The starting design is a nanobody directed at BolA, a DNA-binding transcriptional regulator from Paracoccaceae. All structures here are models, and computation, not experiment, decides whether a change strengthens binding, weakens it or leaves it alone.

Target sequence: MIKLERTADHIEKTLREAFNPQELEVSDVSEAHRGHSGFQEGGESHFEVRITATHFSGMSRIAQHRAIHAALGRDCIERIHALALTVRGV

Starting nanobody: QVQLQESGGGLVQAGGSLRLSCAASGHTSDLKITGWFRQAPGKEREFVGAIRLKYGTTSYADSVKDRFTISRDNAKNTVYLEMNNLKPEDTAVYYCAATRLPIAEVDDERLYEYWGQGTQVTVSS

Predicted starting complex, target first:
């Protein structure tokens, strides 16, 4: 039986492979939204990503978001409610 | 490609109500969020509120909280902004905007991919 991968771990693995970042931090921040709109029991609904990679240098904010969402893919994007991004170029 | 069209604007007296509609057409199945923004004469465009289309969850700017309500009819690809107890300072062009990105930063207009043309709301004293 294959153990299900946590969404945060999948995000981290995927972004590391796609962008070879200098810095990468992925956090499941779902608990901070308890009792608010969008809360989901068991977590895995709200994520924060901090990422620094050469790929993002000179990109607009929307282009940075699009690149990260494209790398994560439709299946991953459909599983999450909200993704907060802090993106830096080098 | 997605097109957004606002409707329902007009002239109303202070204390009155209006309901704006934002109808989406085209490839709408991947839209995640619809937001409302407004721009008063001589001011920068500001966030009014947003709704996550799948979940129905809403967020509002403090200035309109408890007076404005956002709802959606996903079968019609339409989002509504109900504005109650209107004040002269609510006078603005109201824009709807939408994105396919499940962004957390719903008040950041730079992250919205599609925009309507705007509808004028004028609140007289």
């Amino acid at each position: 039986m294959i153990k299900l991968e946590r969404t945060a771990d999948h995000i981290e693995k995927t972004l590391r492979e796609a962008f070879n970042p200098q810095e990468l931090e992925v956090s499941d921040v779902s608990e901070a939204h308890r009792g608010h709109s969008g809360f989901q029991e068991g977590g895995e609904s709200h994520f924060e990503v901090r990422i620094t990679a050469t790929h993002f240098s000179g990109m607009s904010r929307i282009a940075q978001h699009r690149a990260i969402h494209a790398a994560l893919g439709r299946d991953c994007i459909e599983r999450i409610h909200a993704l907060a991004l802090t993106v830096r170029g080098v | 490609q997605v097109q957004l069209q606002e409707s329902g604007g007009g002239l109303v007296q202070a204390g009155g109500s209006l309901r704006l509609s934002c109808a989406a057409s085209g490839h709408t199945s991947d839209l995640k969020i619809t937001g409302w923004f407004r721009q008063a004469p001589g001011k920068e465009r500001e966030f009014v509120g947003a709704i996550r289309l799948k979940y129905g969850t809403t967020s509002y700017a403090d200035s309109v909280k408890d007076r404005f309500t956002i709802s959606r009819d996903n079968a019609k690809n339409t989002v509504y902004l109900e504005m109650n107890n209107l004040k002269p300072e609510d006078t603005a062009v109201y824009y709807c905007a939408a994105t396919r990105l499940p962004i957390a930063e719903v008040d950041d207009e730079r992250l919205y991919e599609y925009w309507g043309q705007g509808t004028q709301v004028t609140v007289s004293s």

Residues are numbered sequentially along each chain, not by an antibody scheme. The binder's CDR3 lies against the target's helical residues from Arg61 to Ile77 and forms backbone hydrogen bonds with Leu83 in a target strand. CDR2 meets the target's loops at His81 and Ser37, while CDR1 forms salt bridges with the target's Arg74 and Glu78. Each variant is compared with its parent, the best design up to that point.

## Position 105

What does tryptophan do in place of the binder's Glu105, which forms a salt bridge with the target's Arg61 and a hydrogen bond to its Leu85 backbone?

Predicted affinity decreases sharply, and the parent stays. The variant cannot be placed reliably on the target, so its contacts are unknown. Losing the charge, adding a bulky ring, or both may be responsible.

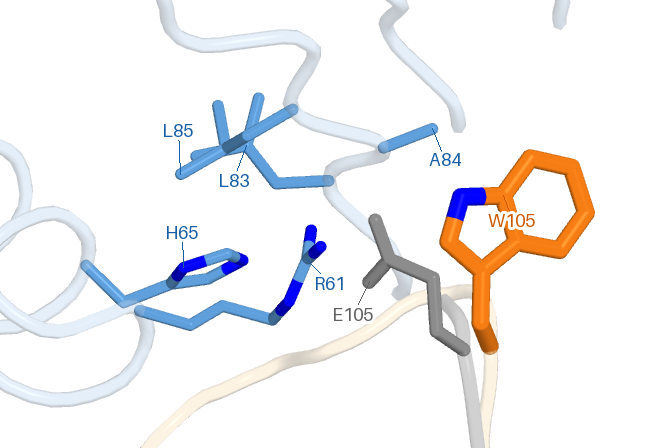
Tryptophan in place of Glu105, with the old side chain gray, the new one orange, and target residues including Arg61 and Leu85 blue. Here and below, any dashes link polar atoms that lie close in one sampled model; only those that persist from model to model count as bonds in the text.

## Position 102

The binder's Pro102 rests on the target's His69 and Ile77 and shares a backbone hydrogen bond with its Leu83. How does valine fare here?

The modelled interface improves greatly, and this variant becomes the parent. Val102 keeps those contacts, reaches the target's Ile80 and adds a backbone hydrogen bond to His69. Unlike proline, valine has a backbone NH to donate, which may explain the gain, along with a side chain suited to this hydrophobic patch. Elsewhere, binder Lys54 pairs with target Glu78 and binder Leu101 gains target His65 and Arg66, though binder Glu105 loses its hydrogen bond.

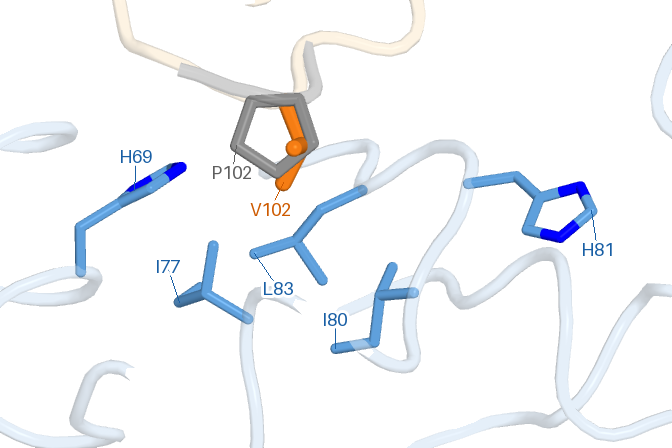
Valine in place of Pro102, with the target's His69, Ile77, Ile80 and Leu83.

## Position 103

The binder's Ile103 only grazes the target's His65, Ala82 and Leu83. What happens with tryptophan in its place?

The variant ranks far lower and is dropped. Trp103 lies against the target's His65, Leu83, Ala84 and Leu85, and binder Thr57 gains a hydrogen bond to target Ser37, but the Lys54 salt bridge disappears. The large ring may buy its contacts by pushing the binder out of its preferred seat.

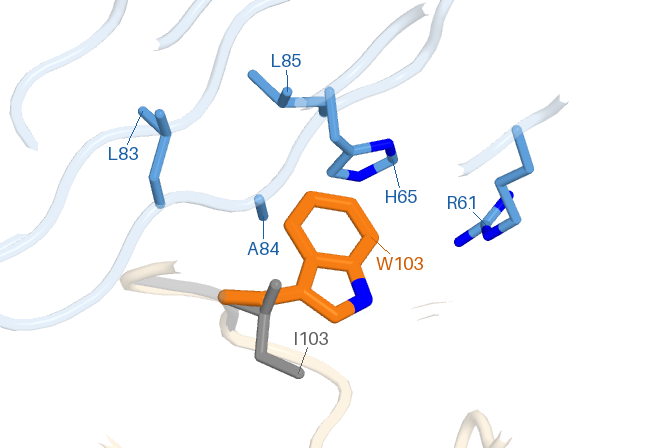
Tryptophan in place of Ile103, with the target's His65, Leu83, Ala84 and Leu85.

## Position 52

The binder's Arg52 donates a hydrogen bond to the backbone of the target's His81. Can lysine stand in?

The replacement is predicted to be deleterious. Lys52 hardly reaches the target, and binder Val102 shifts toward target His81 and Ala82, giving up its packing on His69 and Ile77 and its bond to Leu83. Arginine's longer reach and flat, hydrogen-bonding tip probably help hold CDR3 in position.

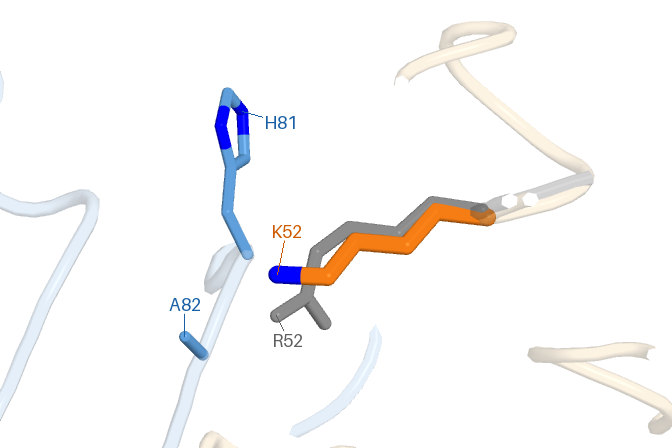
Lysine in place of Arg52, with the target's His81 and Ala82.

## Position 113

What about isoleucine in place of the binder's Glu113, which lies on the target's Ile62 and Arg66 and forms a salt bridge with the latter?

The modelled interaction gets weaker. Ile113 keeps only the Ile62 contact, and binder Arg100 is no longer close to the like charge of Arg66. The salt bridge is gone, but this variant alone cannot separate that loss from a poor fit of the branched side chain.

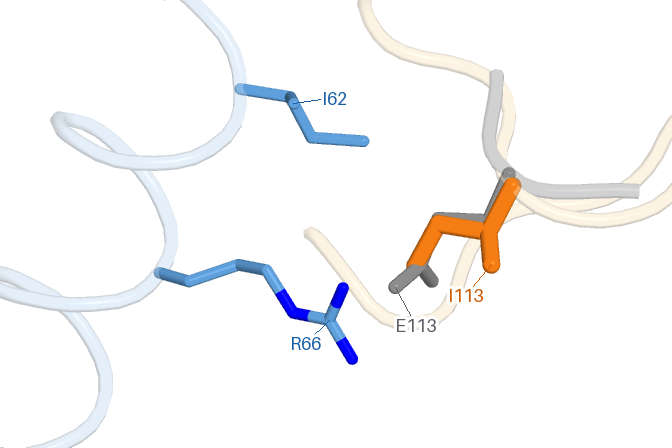
Isoleucine in place of Glu113, with the target's Ile62 and Arg66.

## Positions 55 and 113

The binder's Tyr55 both packs against the target's His81 and hydrogen-bonds to it. What if phenylalanine takes its place while isoleucine again replaces Glu113, the partner of target Arg66?

Predicted affinity decreases. Phe55 keeps the packing but has no hydroxyl for the bond, and Ile113 makes only faint contact. Since Ile113 ranks lower on its own, the value of the hydroxyl remains open.

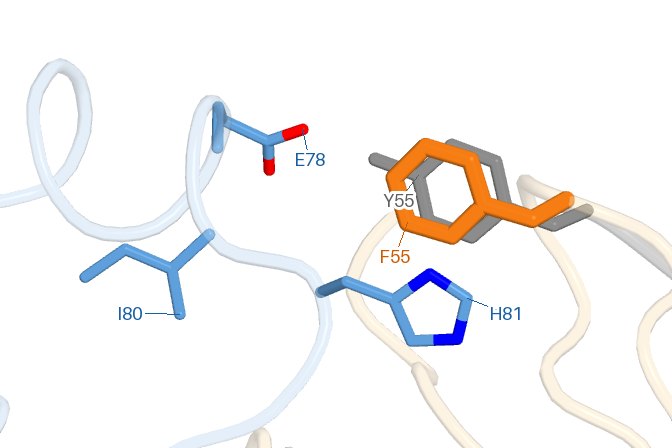
Phenylalanine in place of Tyr55, with the target's Glu78, Ile80 and His81.

## Position 111

How does tyrosine compare with the binder's Leu111, which sits against the target's Arg61 and His65?

The modelled interface deteriorates. Tyr111 touches the same residues, but the binder's Glu105 and Asp108 both lose their salt bridges to Arg61. The larger ring likely disturbs an arrangement that leucine leaves intact.

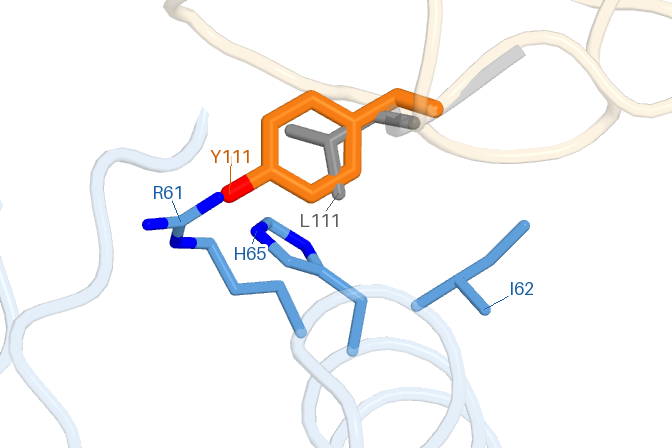
Tyrosine in place of Leu111, with the target's Arg61, Ile62 and His65.

## Position 54

The binder's Lys54 forms a salt bridge with the target's Glu78 and a hydrogen bond to its backbone. What does glutamine do here?

It is predicted to be neutral, so the parent stays. Gln54 only brushes Glu78, while binder Leu111 picks up target Ile62. The lysine's bonds seem to add little, perhaps because water competes well for these polar groups.

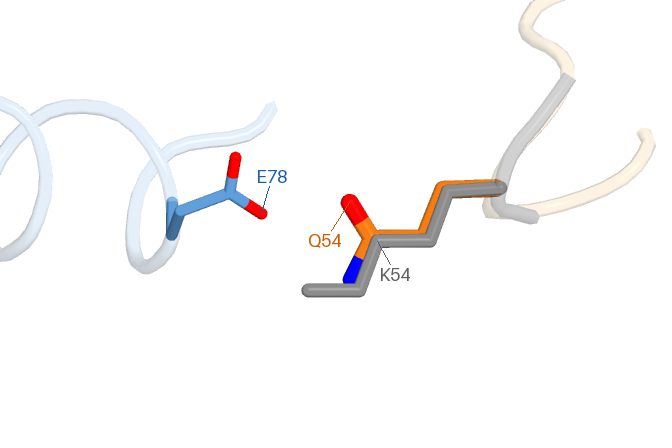
Glutamine in place of Lys54, with the target's Glu78.

## Position 113 with proline

What follows from proline in place of the binder's Glu113, which touches target Ile62 and pairs with Arg66?

Predicted affinity is essentially unchanged, and the replacement is not kept. Pro113 lies on Ile62, as binder Leu111 now does, and binder Arg100 is no longer near Arg66. The salt bridge is therefore dispensable in the model. The contacts do not clearly explain why proline fares better than isoleucine, though backbone shape may matter.

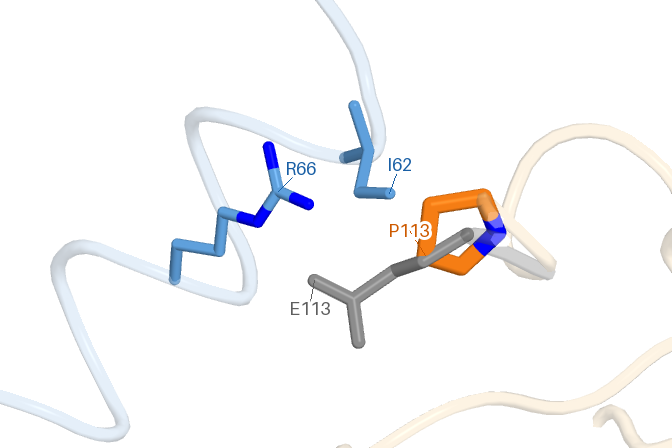
Proline in place of Glu113, with the target's Ile62 and Arg66.

## Position 100

The binder's Arg100 sits near another positive charge, the target's Arg66. Does lysine make a difference?

The variant ranks about level with the parent, which is retained. Lys100 has no lasting contact with the target, while binder Asp30 comes near the like-charged target Glu78. Either the original repulsion is mild or the new one offsets its relief.

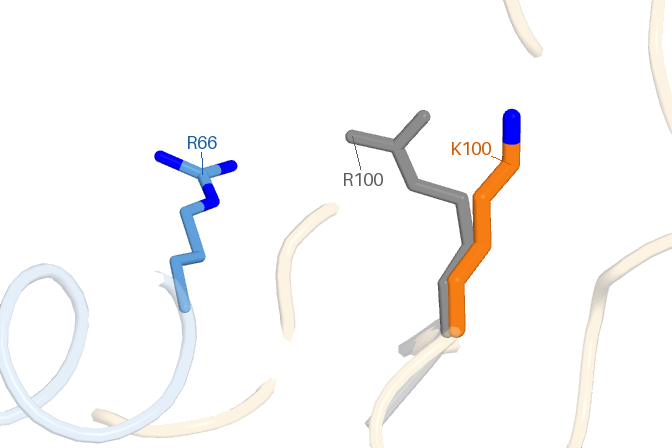
Lysine in place of Arg100, with the target's Arg66.

## Position 30

What is the effect of glutamate in place of the binder's Asp30, the salt-bridge partner of the target's Arg74?

The modelled interaction holds steady, and Asp30 stays. Glu30 makes the same bridge, suggesting that the flexible arginine accommodates either length of acid.

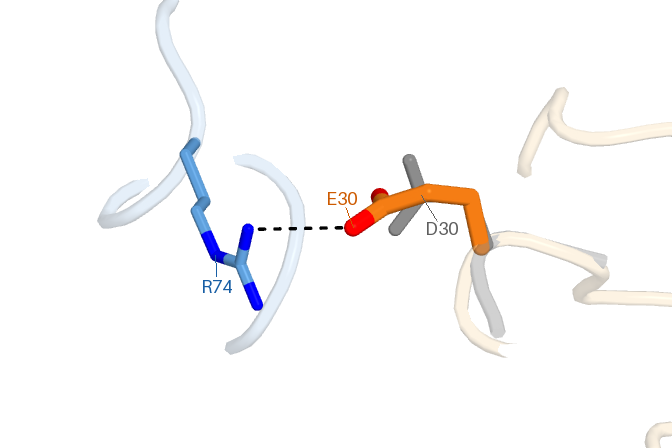
Glutamate in place of Asp30, with the target's Arg74.

## Position 54 with histidine

How does histidine do in place of the binder's Lys54, which bonds to the side chain and backbone of target Glu78?

This replacement is predicted to be neutral and is not adopted. His54 makes no persistent contact with the target. Together with the glutamine variant, it suggests that the interface depends little on this position.

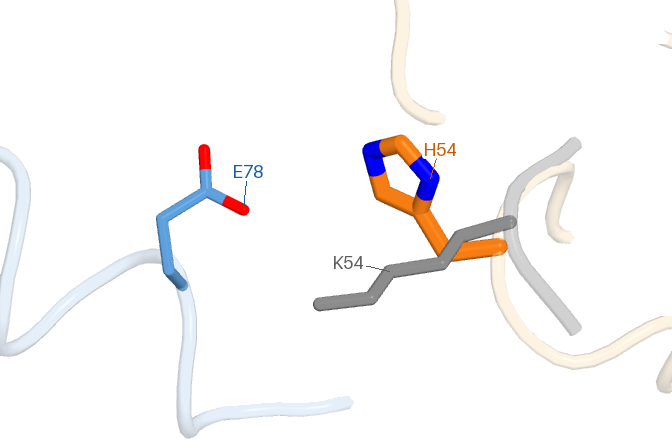
Histidine in place of Lys54, with the target's Glu78.

## Position 101

The binder's Leu101 lies across the target's His65, Arg66 and His69. What changes with valine?

Predicted affinity decreases. Val101 touches the same residues and target Ile62 as well, but its neighbour Val102 loses its packing on His69. A shorter side chain that branches next to the backbone may seat this stretch of CDR3 less well.

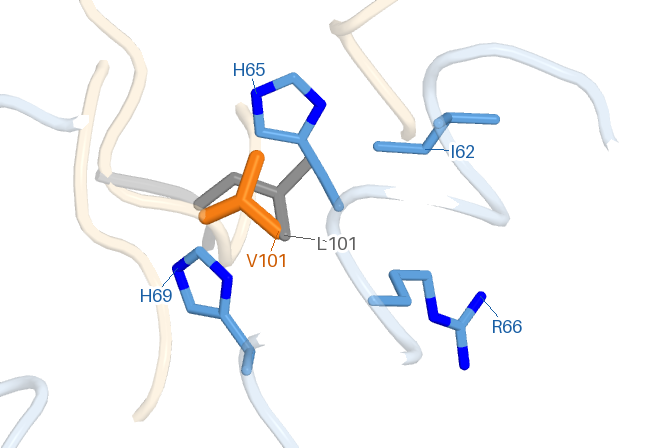
Valine in place of Leu101, with the target's Ile62, His65, Arg66 and His69.

## Position 104

The binder's Ala104 shares a backbone hydrogen bond with the target's Leu83 and rests on its Ala84. What does isoleucine bring?

The variant ranks lower. Ile104 keeps the bond and spreads onto the target's His33, Ala82 and Leu83. No lost contact explains the decline, but a larger side chain may crowd the closely paired backbones.

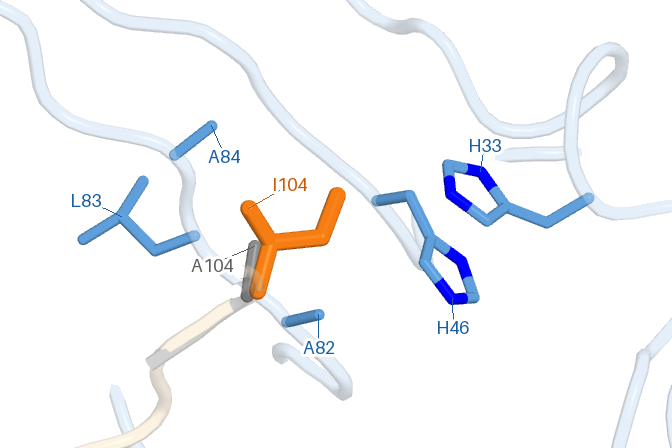
Isoleucine in place of Ala104, with the target's His33, Ala82, Leu83 and Ala84.

## Positions 103 and 110

The binder's Ile103 skims the target's His65, Ala82 and Leu83, and its Arg110 sits near the like-charged target Arg61. What happens with proline in place of Ile103 and serine in place of Arg110?

The pair is predicted to be beneficial, and the variant becomes the parent. Both new residues touch the target only lightly, and binder Leu111 gains target Ile62. Serine may relieve charge repulsion and proline may stiffen the loop, but neither is tested alone, so the credit belongs to the pair.

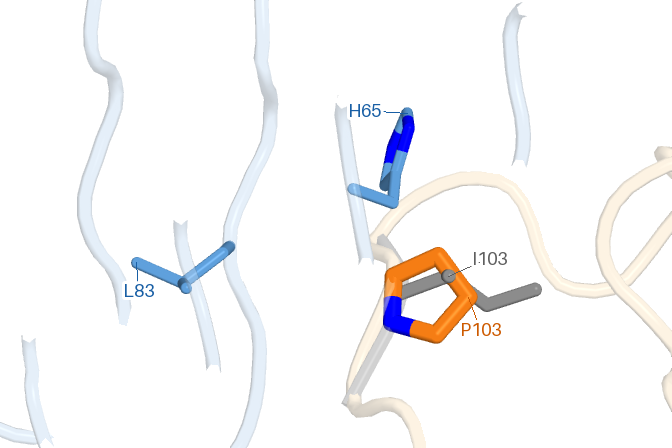
Proline in place of Ile103, with the target's His65 and Leu83.

## Positions 104 and 113

The binder's Ala104 lies along target Leu83 and Ala84, and its Glu113 packs and pairs with target Arg66. What about glutamate in place of Ala104 together with aspartate in place of Glu113?

The modelled interaction gets weaker, and the parent stands. Glu104 keeps alanine's contacts and adds a hydrogen bond to target His33, while Asp113 keeps the salt bridge but loses the packing. Crowding at 104 would fit the isoleucine result there, although either replacement could be responsible.

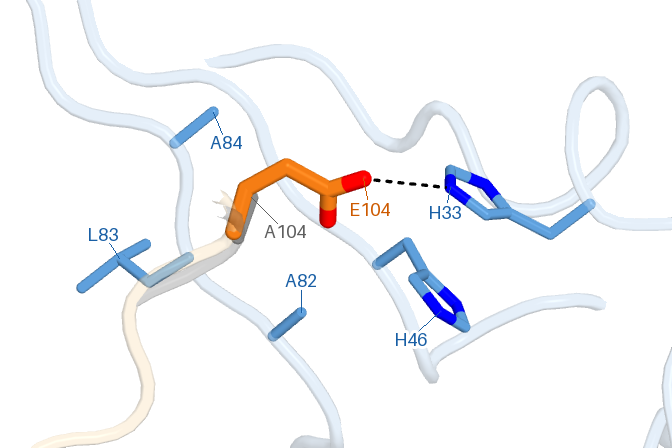
Glutamate in place of Ala104, with the target's His33, Leu83 and Ala84.

## The resulting design

The best design carries Val102, Pro103 and Ser110. It ranks far higher than the start, and its interface is predicted with confidence.

Final nanobody: QVQLQESGGGLVQAGGSLRLSCAASGHTSDLKITGWFRQAPGKEREFVGAIRLKYGTTSYADSVKDRFTISRDNAKNTVYLEMNNLKPEDTAVYYCAATRLVPAEVDDESLYEYWGQGTQVTVSS

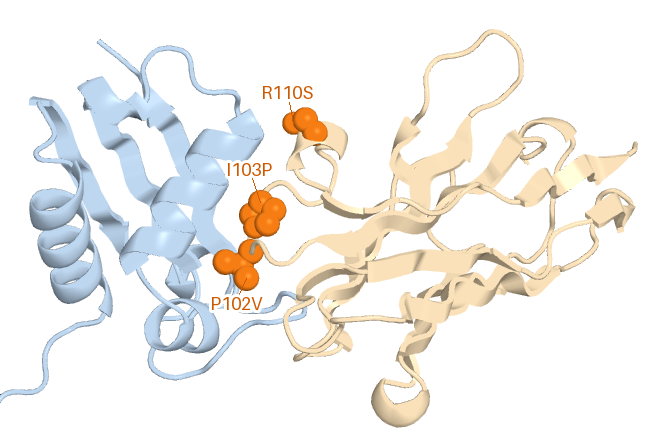
The final complex, with the target pale blue, the binder pale orange, and side chains that differ from the start as orange spheres.

## What BolA asks of a binder

The predictions favor a CDR3 that fits closely between the target's helices and strand. Binder position 102 does best with a compact hydrophobic residue whose backbone can bond to target His69 and Leu83, and position 104 with a small alanine. Leucine is preferred at 101 and 111, against the helix, and arginine at 52, beside the target's His81 backbone.

Around the target's Arg61, the models favor keeping the binder's acidic Glu105 and Asp108, with serine at 110 when proline occupies 103. Binder positions 54, 30 and 100 tolerate the replacements tried, and 113 accepts glutamate or proline but is poorer with isoleucine.

The main thing to avoid is added bulk: tryptophan at binder position 103 or 105, tyrosine at 111 and isoleucine at 104 all lower predicted affinity, even where they touch more of the target.